# Shaping a minibinder for a phage connector protein

The target is a phage gp6-like head-tail connector protein from Eggerthellaceae. Its binding site spans several helices and a loop near the start of the chain.

Target sequence: MADETLEILKASQIPSNVLLRHLRLDPDYVDDLEMQSVSAAYDAALSYVYERCGIDAAYADEHPDIAIAVLVLARDMYDNRSLYVDKSNVNRAAESILSCHDFNLI

Starting binder, 90 residues: TLEELLKELEELIKDVDDEYRRPFGAHFAVMLREFIEMKEDPDPDRAELRKRAEALKAVADELLDEVGDYNPRLFDVLERIRVEIEEYVR

A model of the two together, with the target as the first chain:
């Protein structure tokens, strides 16, 4: 039975309109250069999640909580103009989620 | 109960016409459903349950910030869920 009641996003395939709204940007006013910056932050967040958890896109796409972690990390990276995550500055919401999927500690 | 709150949450999310808040809420609902199923296990892994509760609390905090004044009923349900989850974080 298909669940048609709720929209579920895949972490590696988050729509640009959702990503932009999470970053508190108006899609109507984002130019190509800013969109490149947004895409870079999103790609950086994905790469961090994959390395932090020891997972791939297939695993991440099956877990709705990881999609939230990616969104939150992308926002932090974009707002801070940093494509790099310092352990002392790791977003608590993202880290709490990712700790549930940490295959590197096994 | 968390099950009653989850049902109310799912109904409220359906009425959200914000293309960002609706999927965000849906993801939280899936997390909460998985947590409820784990909690109902006769011999639950308490360490794992606490980790999931911490994640739920963190996401609830983010969602409460996004909802704010937008939807007072949704805010109230999320706050009540957060209170119930707190019992498992400790």
């Amino acid at each position: 039975m298909a669940d048609e009641t709720l929209e579920i996003l895949k972490a590696s395939q988050i729509p640009s309109n959702v990503l932009l709204r999470h970053l508190r940007l108006d899609p109507d006013y984002v130019d190509d250069l800013e969109m490149q910056s947004v895409s870079a932050a999103y790609d950086a967040a994905l790469s961090y999640v994959y390395e932090r958890c020891g997972i791939d896109a297939a695993y991440a796409d099956e877990h709705p909580d990881i999609a939230i972690a990616v969104l939150v990390l992308a926002r932090d990276m974009y707002d801070n103009r940093s494509l790099y995550v310092d352990k002392s500055n790791v977003n608590r919401a993202a880290e709490s989620i990712l700790s549930c999927h940490d295959f590197n500690l096994i | 109960t968390l099950e009653e709150l989850l049902k109310e949450l799912e109904e409220l999310i359906k009425d959200v016409d914000d293309e960002y808040r609706r999927p965000f809420g849906a993801h939280f609902a899936v997390m909460l459903r998985e947590f409820i199923e784990m909690k109902e296990d006769p011999d639950p892994d308490r360490a794992e349950l606490r980790k999931r509760a911490e994640a739920l609390k963190a996401v609830a905090d983010e969602l409460l910030d996004e909802v704010g004044d937008y939807n007072p009923r949704l805010f109230d349900v999320l706050e009540r869920i957060r209170v119930e989850i707190e019992e498992y974080v400790r």

One side of the site includes target L6, I8, L9 and P64, and the other includes R92, A93, S96 and I97. Between them lie the hydrophobic I68, L71 and V72. All structures and binding outcomes here are computed predictions, not measurements.

Each round makes replacements in the running best, initially the starting binder. Replacements always refer to binder residues.

## The faces of binder helices 3 and 4

Round 1. What do the larger hydrophobic side chains of V30->L + A55->V do?

Result: Predicted affinity is lower. Binder position 30, on helix 3, still meets target P64, and position 55, on helix 4, still meets target S96 and I97. The added bulk finds no new partners, while binder E62 loses touch with target A93.

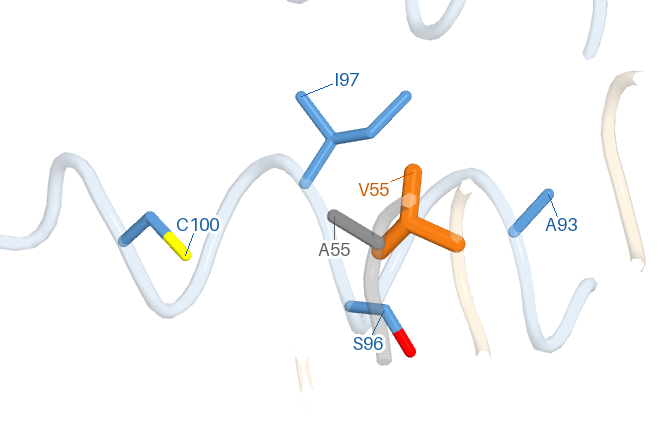
A55->V beside target S96 and I97, with the old side chain gray, the new one orange and target residues blue. Dashes in these pictures mark polar contacts in a single prediction; some don't hold up in repeat predictions, and the text doesn't count them.

Round 2. How does helix 3 respond to V30->A + E34->R?

Result: Predicted affinity is about the same, so the running best stands. Alanine still reaches target P64, and neither charge at binder position 34 finds a steady partner.

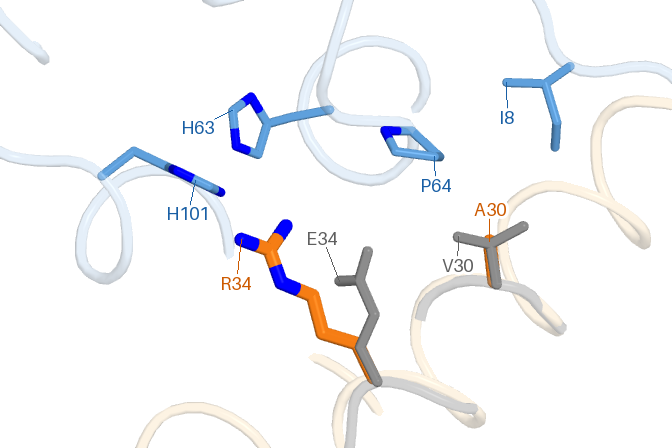
V30->A + E34->R with target I8, H63, P64 and H101.

Round 3. What follows from H27->L + V59->F?

Result: Predicted affinity is far lower, and the binder cannot be placed reliably. Binder H27 had nestled among target I8, L9, P64 and I68, hydrogen bonding to the backbone of L9 and P64. Leucine's side chain cannot make those bonds. Phenylalanine may also crowd target I68 and I97, where binder V59 sat. Either replacement could be responsible.

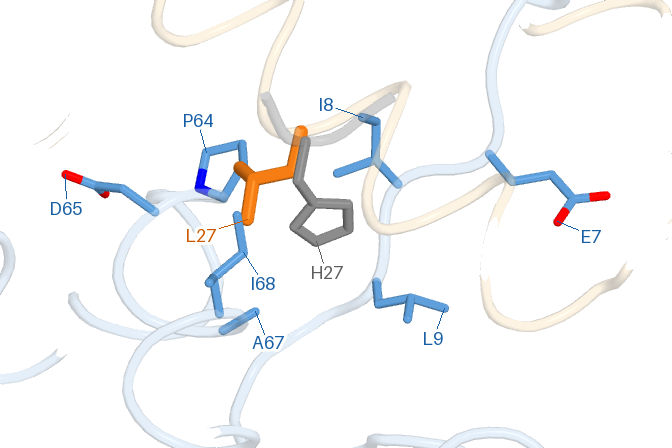
H27->L laid onto the earlier design's pose, among target I8, L9, P64 and I68.

Round 4. What about A58->S + V59->I, neighbours on helix 4?

Result: The pair gives lower predicted affinity. Serine keeps alanine's contact with target A93. Isoleucine keeps valine's contact with target I68 but loses I97, suggesting that the longer side chain fits differently.

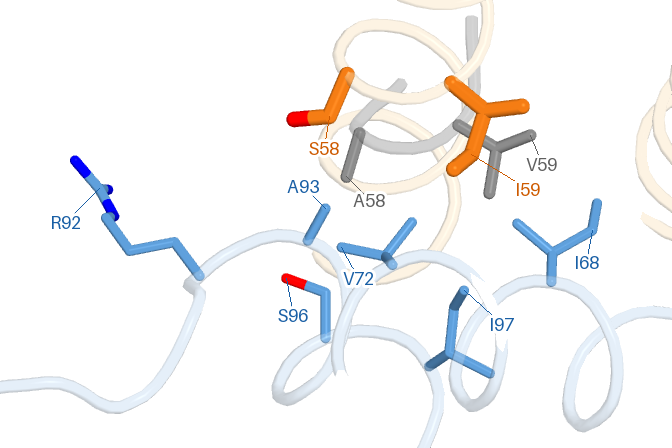
A58->S + V59->I near target I68, A93 and I97.

Round 5. Where does H27->Y + A29->V lead?

Result: Predicted affinity is much lower, with no dependable bound arrangement. Binder A29 had no steady target contact, so suspicion falls on position 27. Tyrosine can hydrogen bond, but may be too long to meet the target backbone as histidine did.

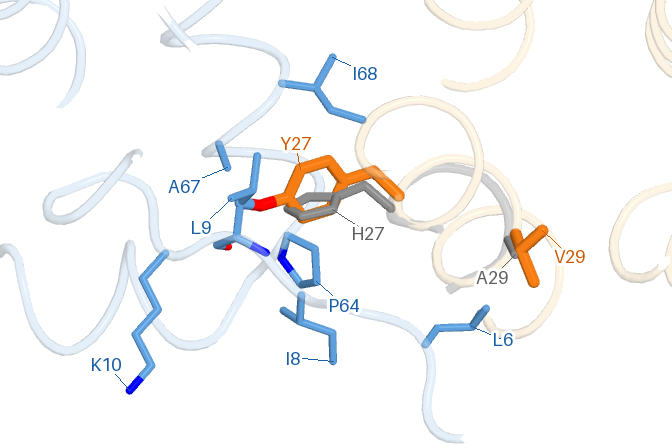
H27->Y + A29->V with target I8, L9, P64 and I68.

## Binder helix 2 and the neighbouring contacts

Round 6. What happens with E19->R + A58->V?

Result: This variant has far lower predicted affinity, and its placement is uncertain. Binder E19, on helix 2, had hydrogen bonded to target N17, while binder A58 lay against target A93. The charge reversal and the added branching cannot be judged separately here.

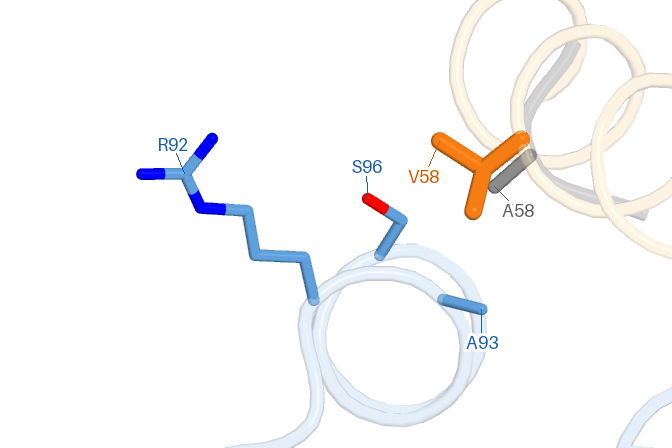
A58->V beside target R92, A93 and S96.

Round 7. How does E19->R + F24->L + A58->Y fare?

Result: Again predicted affinity is far lower, and no convincing complex emerges. Besides reversing the charge at position 19, this removes a binder loop's aromatic ring from target I68 and puts a large ring where alanine met target A93. Any of these could disturb the fit.

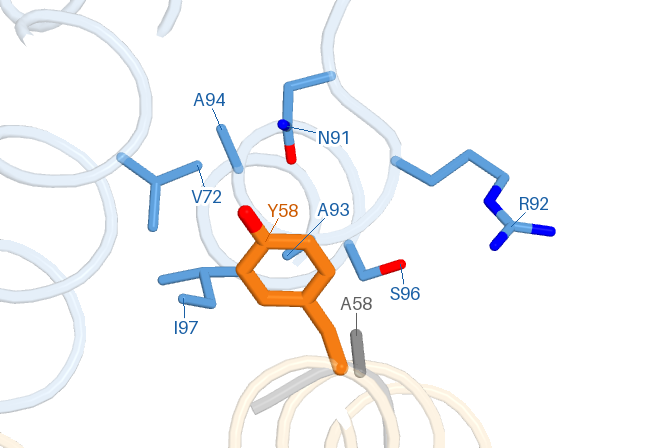
A58->Y laid onto the earlier design's pose, near target R92, A93 and S96.

Round 8. What do the neutral polar replacements E19->Q + A58->T + E66->T bring?

Result: Predicted affinity is lower, and the binding geometry is unresolved. Binder E66, on helix 4, had formed salt bridges with target R24 and R75. Threonine has no charge to sustain them, a plausible cost, though the other replacements may contribute.

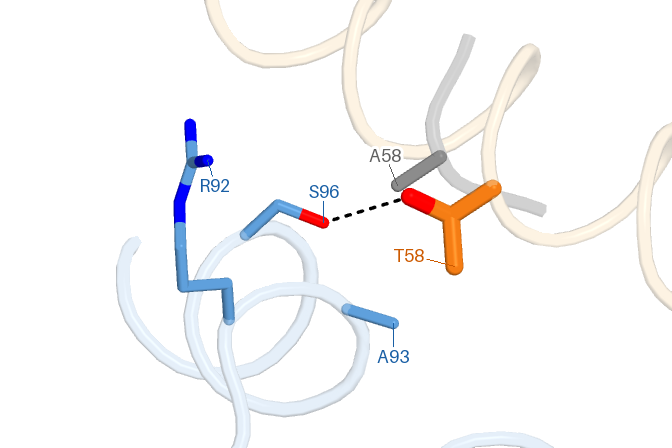
A58->T with target R92, A93 and S96.

Round 9. What is the effect of Y20->F + H27->N + E34->R?

Result: Predicted affinity is higher, and all three replacements enter the running best. Binder N27 keeps histidine's neighbours and its hydrogen bonds to the backbone of target L9 and P64, so a compact amide seems to suit this spot. Binder F20 gives up tyrosine's hydrogen bond to target H22 but adds contact with V18, and binder R34 now rests against target P64. No single replacement can take the credit.

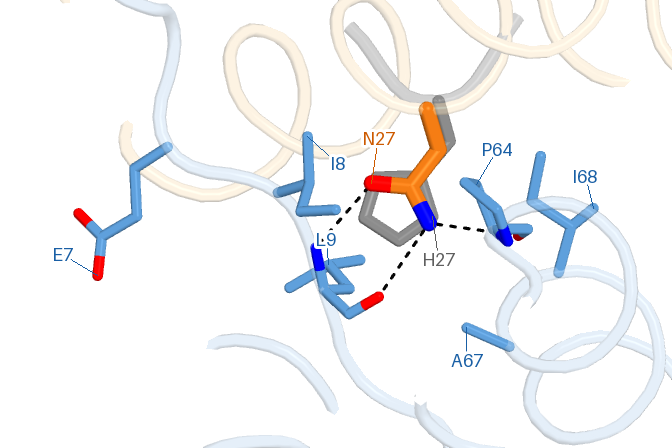
H27->N among target I8, L9, P64 and I68.

Round 10. What does E19->R + A26->V do to this running best?

Result: Predicted affinity is essentially unchanged, and neither replacement is kept. Arginine gives up glutamate's hydrogen bond to target N17 and salt bridge to target R21, which it only grazes. Valine, on helix 3, meets target L6 and I8 as alanine did. Tolerance of E19->R here hints that the other replacements mattered more in rounds 6 and 7, although the background differs.

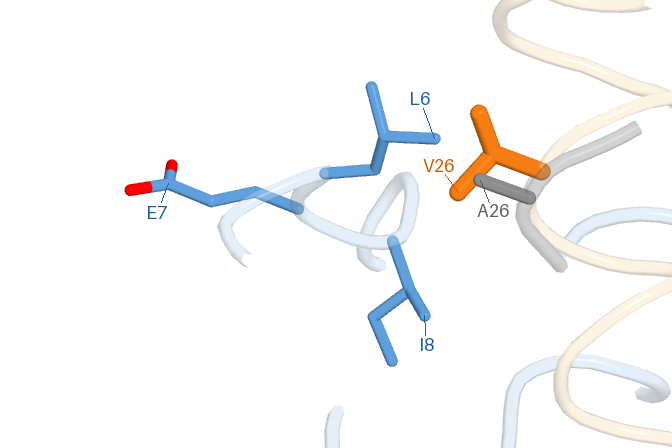
A26->V beside target L6, E7 and I8.

Round 11. How about E19->S + D65->L?

Result: There is little change in predicted affinity, and the running best stays. Serine retains the hydrogen bond to target N17 without the salt bridge, again suggesting that this charge pair is dispensable. Binder position 65, on helix 4, goes from no steady contact to just brushing target R24.

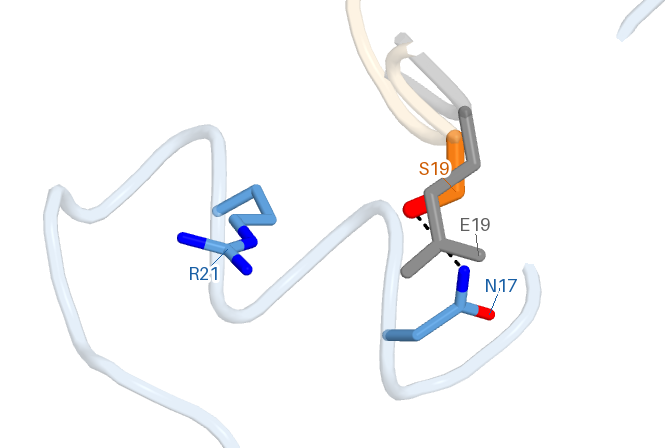
E19->S with target N17 and R21.

## Binder helix 4 against the target helices

Round 12. What comes of A58->D + V59->T?

Result: The pair yields higher predicted affinity and is carried forward. Where alanine touched only target A93, binder D58 also reaches R92 and hydrogen bonds to S96. Its negative charge may suit the nearby arginine. Binder T59, similar in size to valine, stays against target I68 but loses I97. Round 4 lost I97 too, so that loss alone does not decide the outcome.

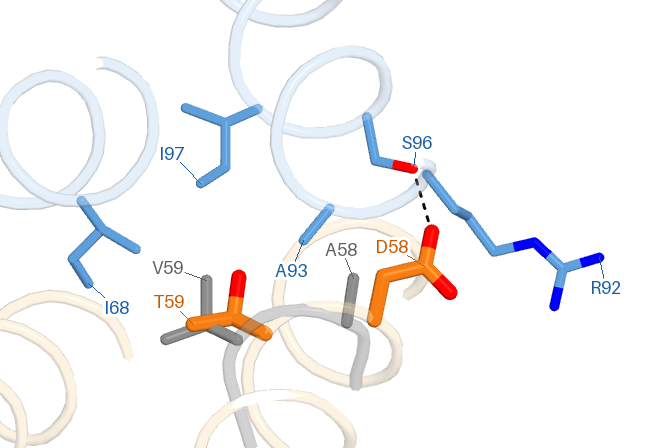
A58->D + V59->T near target I68, R92, A93 and S96.

Round 13. How does the design respond to R22->Q + K51->R + A55->Q?

Result: Predicted affinity comes out lower. Binder Q55 adds a hydrogen bond to target D65, and binder Q22 reaches target L9. However, arginine loses lysine's bond to the backbone of target S99, binder E19 loses its bond to target N17, and binder F20 leaves target R21 and H22. New contacts in one place may cost the fit elsewhere.

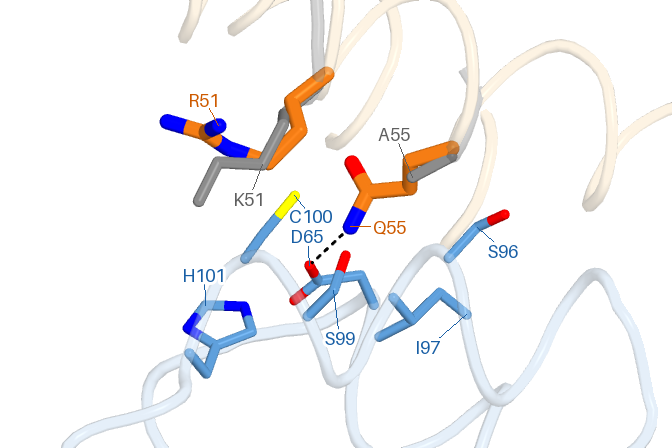
K51->R + A55->Q with target D65, S96, S99 and C100.

Round 14. What happens with V16->A + E62->Y?

Result: Predicted affinity is higher, making this the running best. Binder E62, which by this stage hydrogen bonds to target N91, gives way to a tyrosine that lies against target V72 and hydrogen bonds to R75. A ring with a polar tip plausibly suits this mixed surface. Binder loop position 16 has no steady target contact either way, but an indirect contribution remains possible. Binder F24 also gains target H22, while binder E19 loses its polar links.

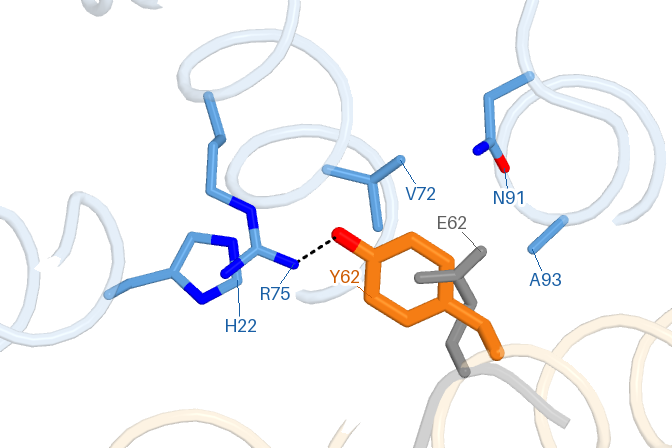
E62->Y among target V72, R75 and N91.

## Across the centre and rim of the interface

Round 15. Where does P23->A + F28->L + D61->E take the design?

Result: It has lower predicted affinity. Binder E61 gains a salt bridge with target R92, binder A23 settles against target L9, and binder position 28 still only skims target I68. Binder R34 loses target P64. These contacts do not clearly explain the decline; removing proline might loosen the binder loop.

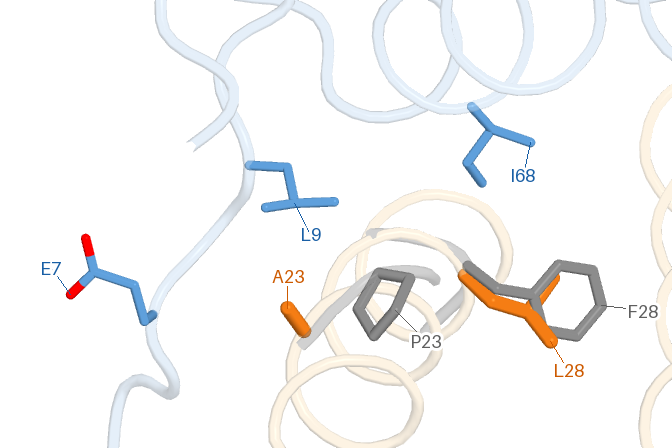
P23->A + F28->L near target E7, L9 and I68, with the old binder laid onto the new pose.

Round 16. What does T59->L + Y62->Q do on helix 4?

Result: Predicted affinity is far lower. Glutamine loses tyrosine's hydrogen bond to target R75 and makes only glancing contact with V72 and A93. Leucine keeps target I68 and adds A93. Losing the ring, enlarging position 59, or both could explain the drop.

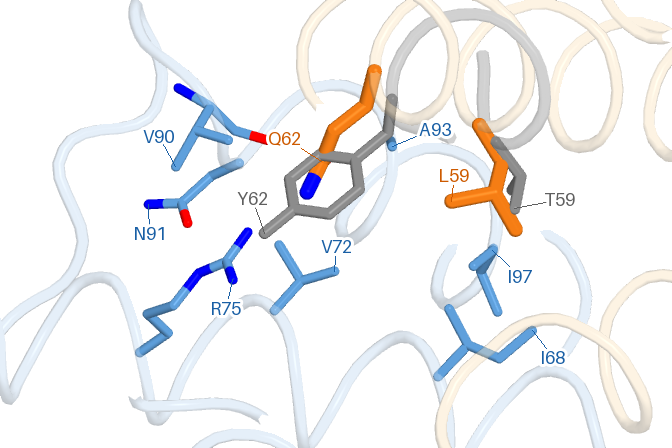
T59->L + Y62->Q with target I68, V72, R75 and A93.

Round 17. What about K14->R + V77->A + V83->R, on helices 1 and 5?

Result: Predicted affinity holds roughly level, and nothing is carried forward. Binder R14 picks up a contact with target L6, while positions 77 and 83 have no steady target partners before or after.

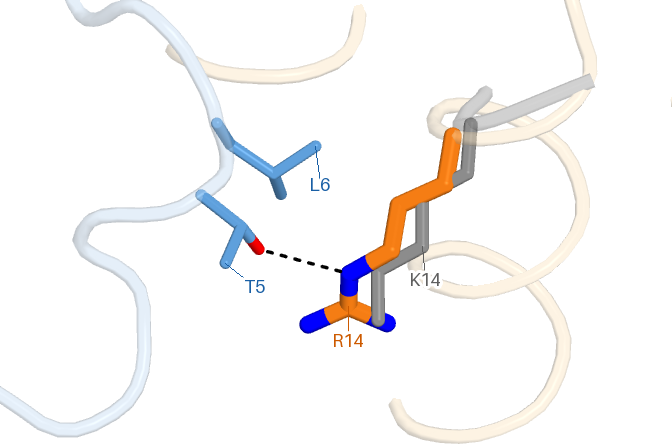
K14->R beside target T5 and L6.

Round 18. How do the larger side chains of D18->W + A55->M + D58->Y fare?

Result: They leave predicted affinity lower. Tyrosine keeps aspartate's target neighbours but lacks its charge and its hydrogen bond to S96. Methionine trades target S96 for D65 and C100, while binder R52 loses C100. Binder position 18 stays out of steady contact. The lost polar interaction or crowding at position 55 may be responsible.

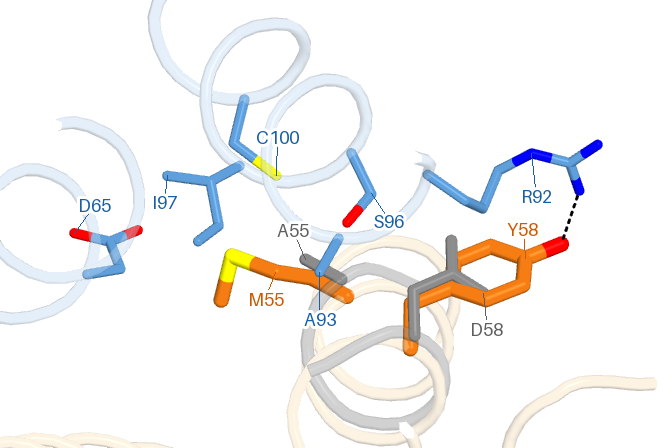
A55->M + D58->Y near target D65, R92, S96 and C100.

Round 19. What follows from F24->N + N27->L?

Result: Predicted affinity is much lower. Binder F24 had covered target H22, I68 and L71, whereas asparagine loses I68 and scarcely reaches the others. Binder L27 still lies among target L9, P64 and I68 and adds A67, but loses I8 and the backbone hydrogen bonds. Each position appears to lose the chemistry its surroundings favor.

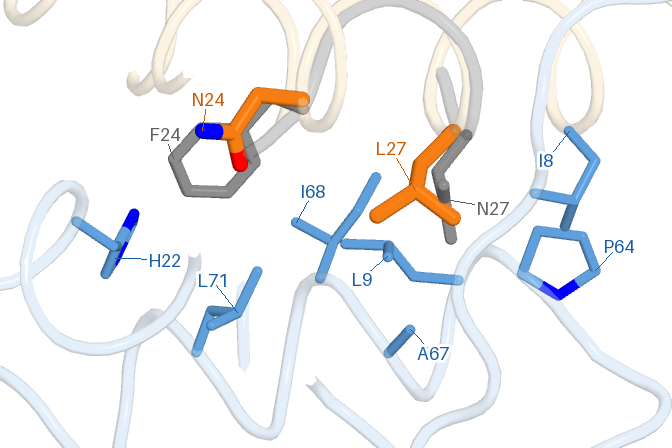
F24->N + N27->L with target L9, H22, P64, I68 and L71.

## The interface as a whole

The best design comes from round 14 and has far higher predicted affinity than the start. It carries V16->A + Y20->F + H27->N + E34->R + A58->D + V59->T + E62->Y, and its interface is modelled with confidence.

Final sequence: TLEELLKELEELIKDADDEFRRPFGANFAVMLRRFIEMKEDPDPDRAELRKRAEALKDTADYLLDEVGDYNPRLFDVLERIRVEIEEYVR

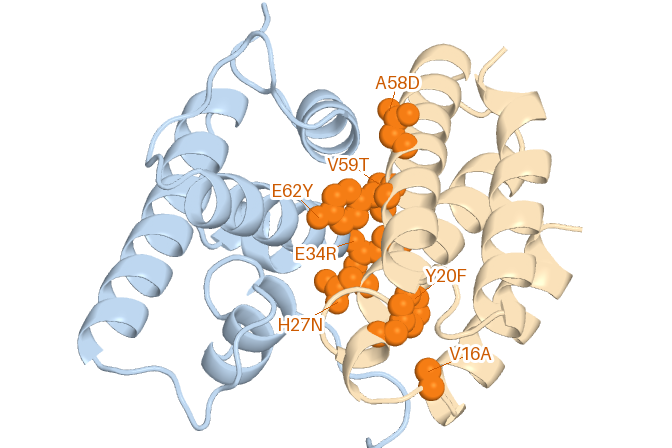
The final complex, with the target pale blue, the binder pale orange and side chains that differ from the start as orange spheres.

Because replacements came in groups, preferences at single positions are inferences. The predictions favor a compact hydrogen-bonding residue such as asparagine at binder position 27, facing the backbone of target L9 and P64, and phenylalanine at 24, covering target H22, I68 and L71. Binder A26, V30 and R34 fill out that side of the interface.

Along binder helix 4, they favor aspartate at 58 beside target R92 and S96, a small residue such as threonine at 59 against target I68, tyrosine at 62 for target V72 and R75, and glutamate at 66 for target R24 and R75. Binder position 19 appears more forgiving.

The predictions argue against leucine or tyrosine at 27, anything larger than valine at 59, enlarging alanine at 55, and removing the rings at 24 or 62. Overall, they favor a close fit that preserves the central hydrogen bonds over bulk that merely touches more of the target.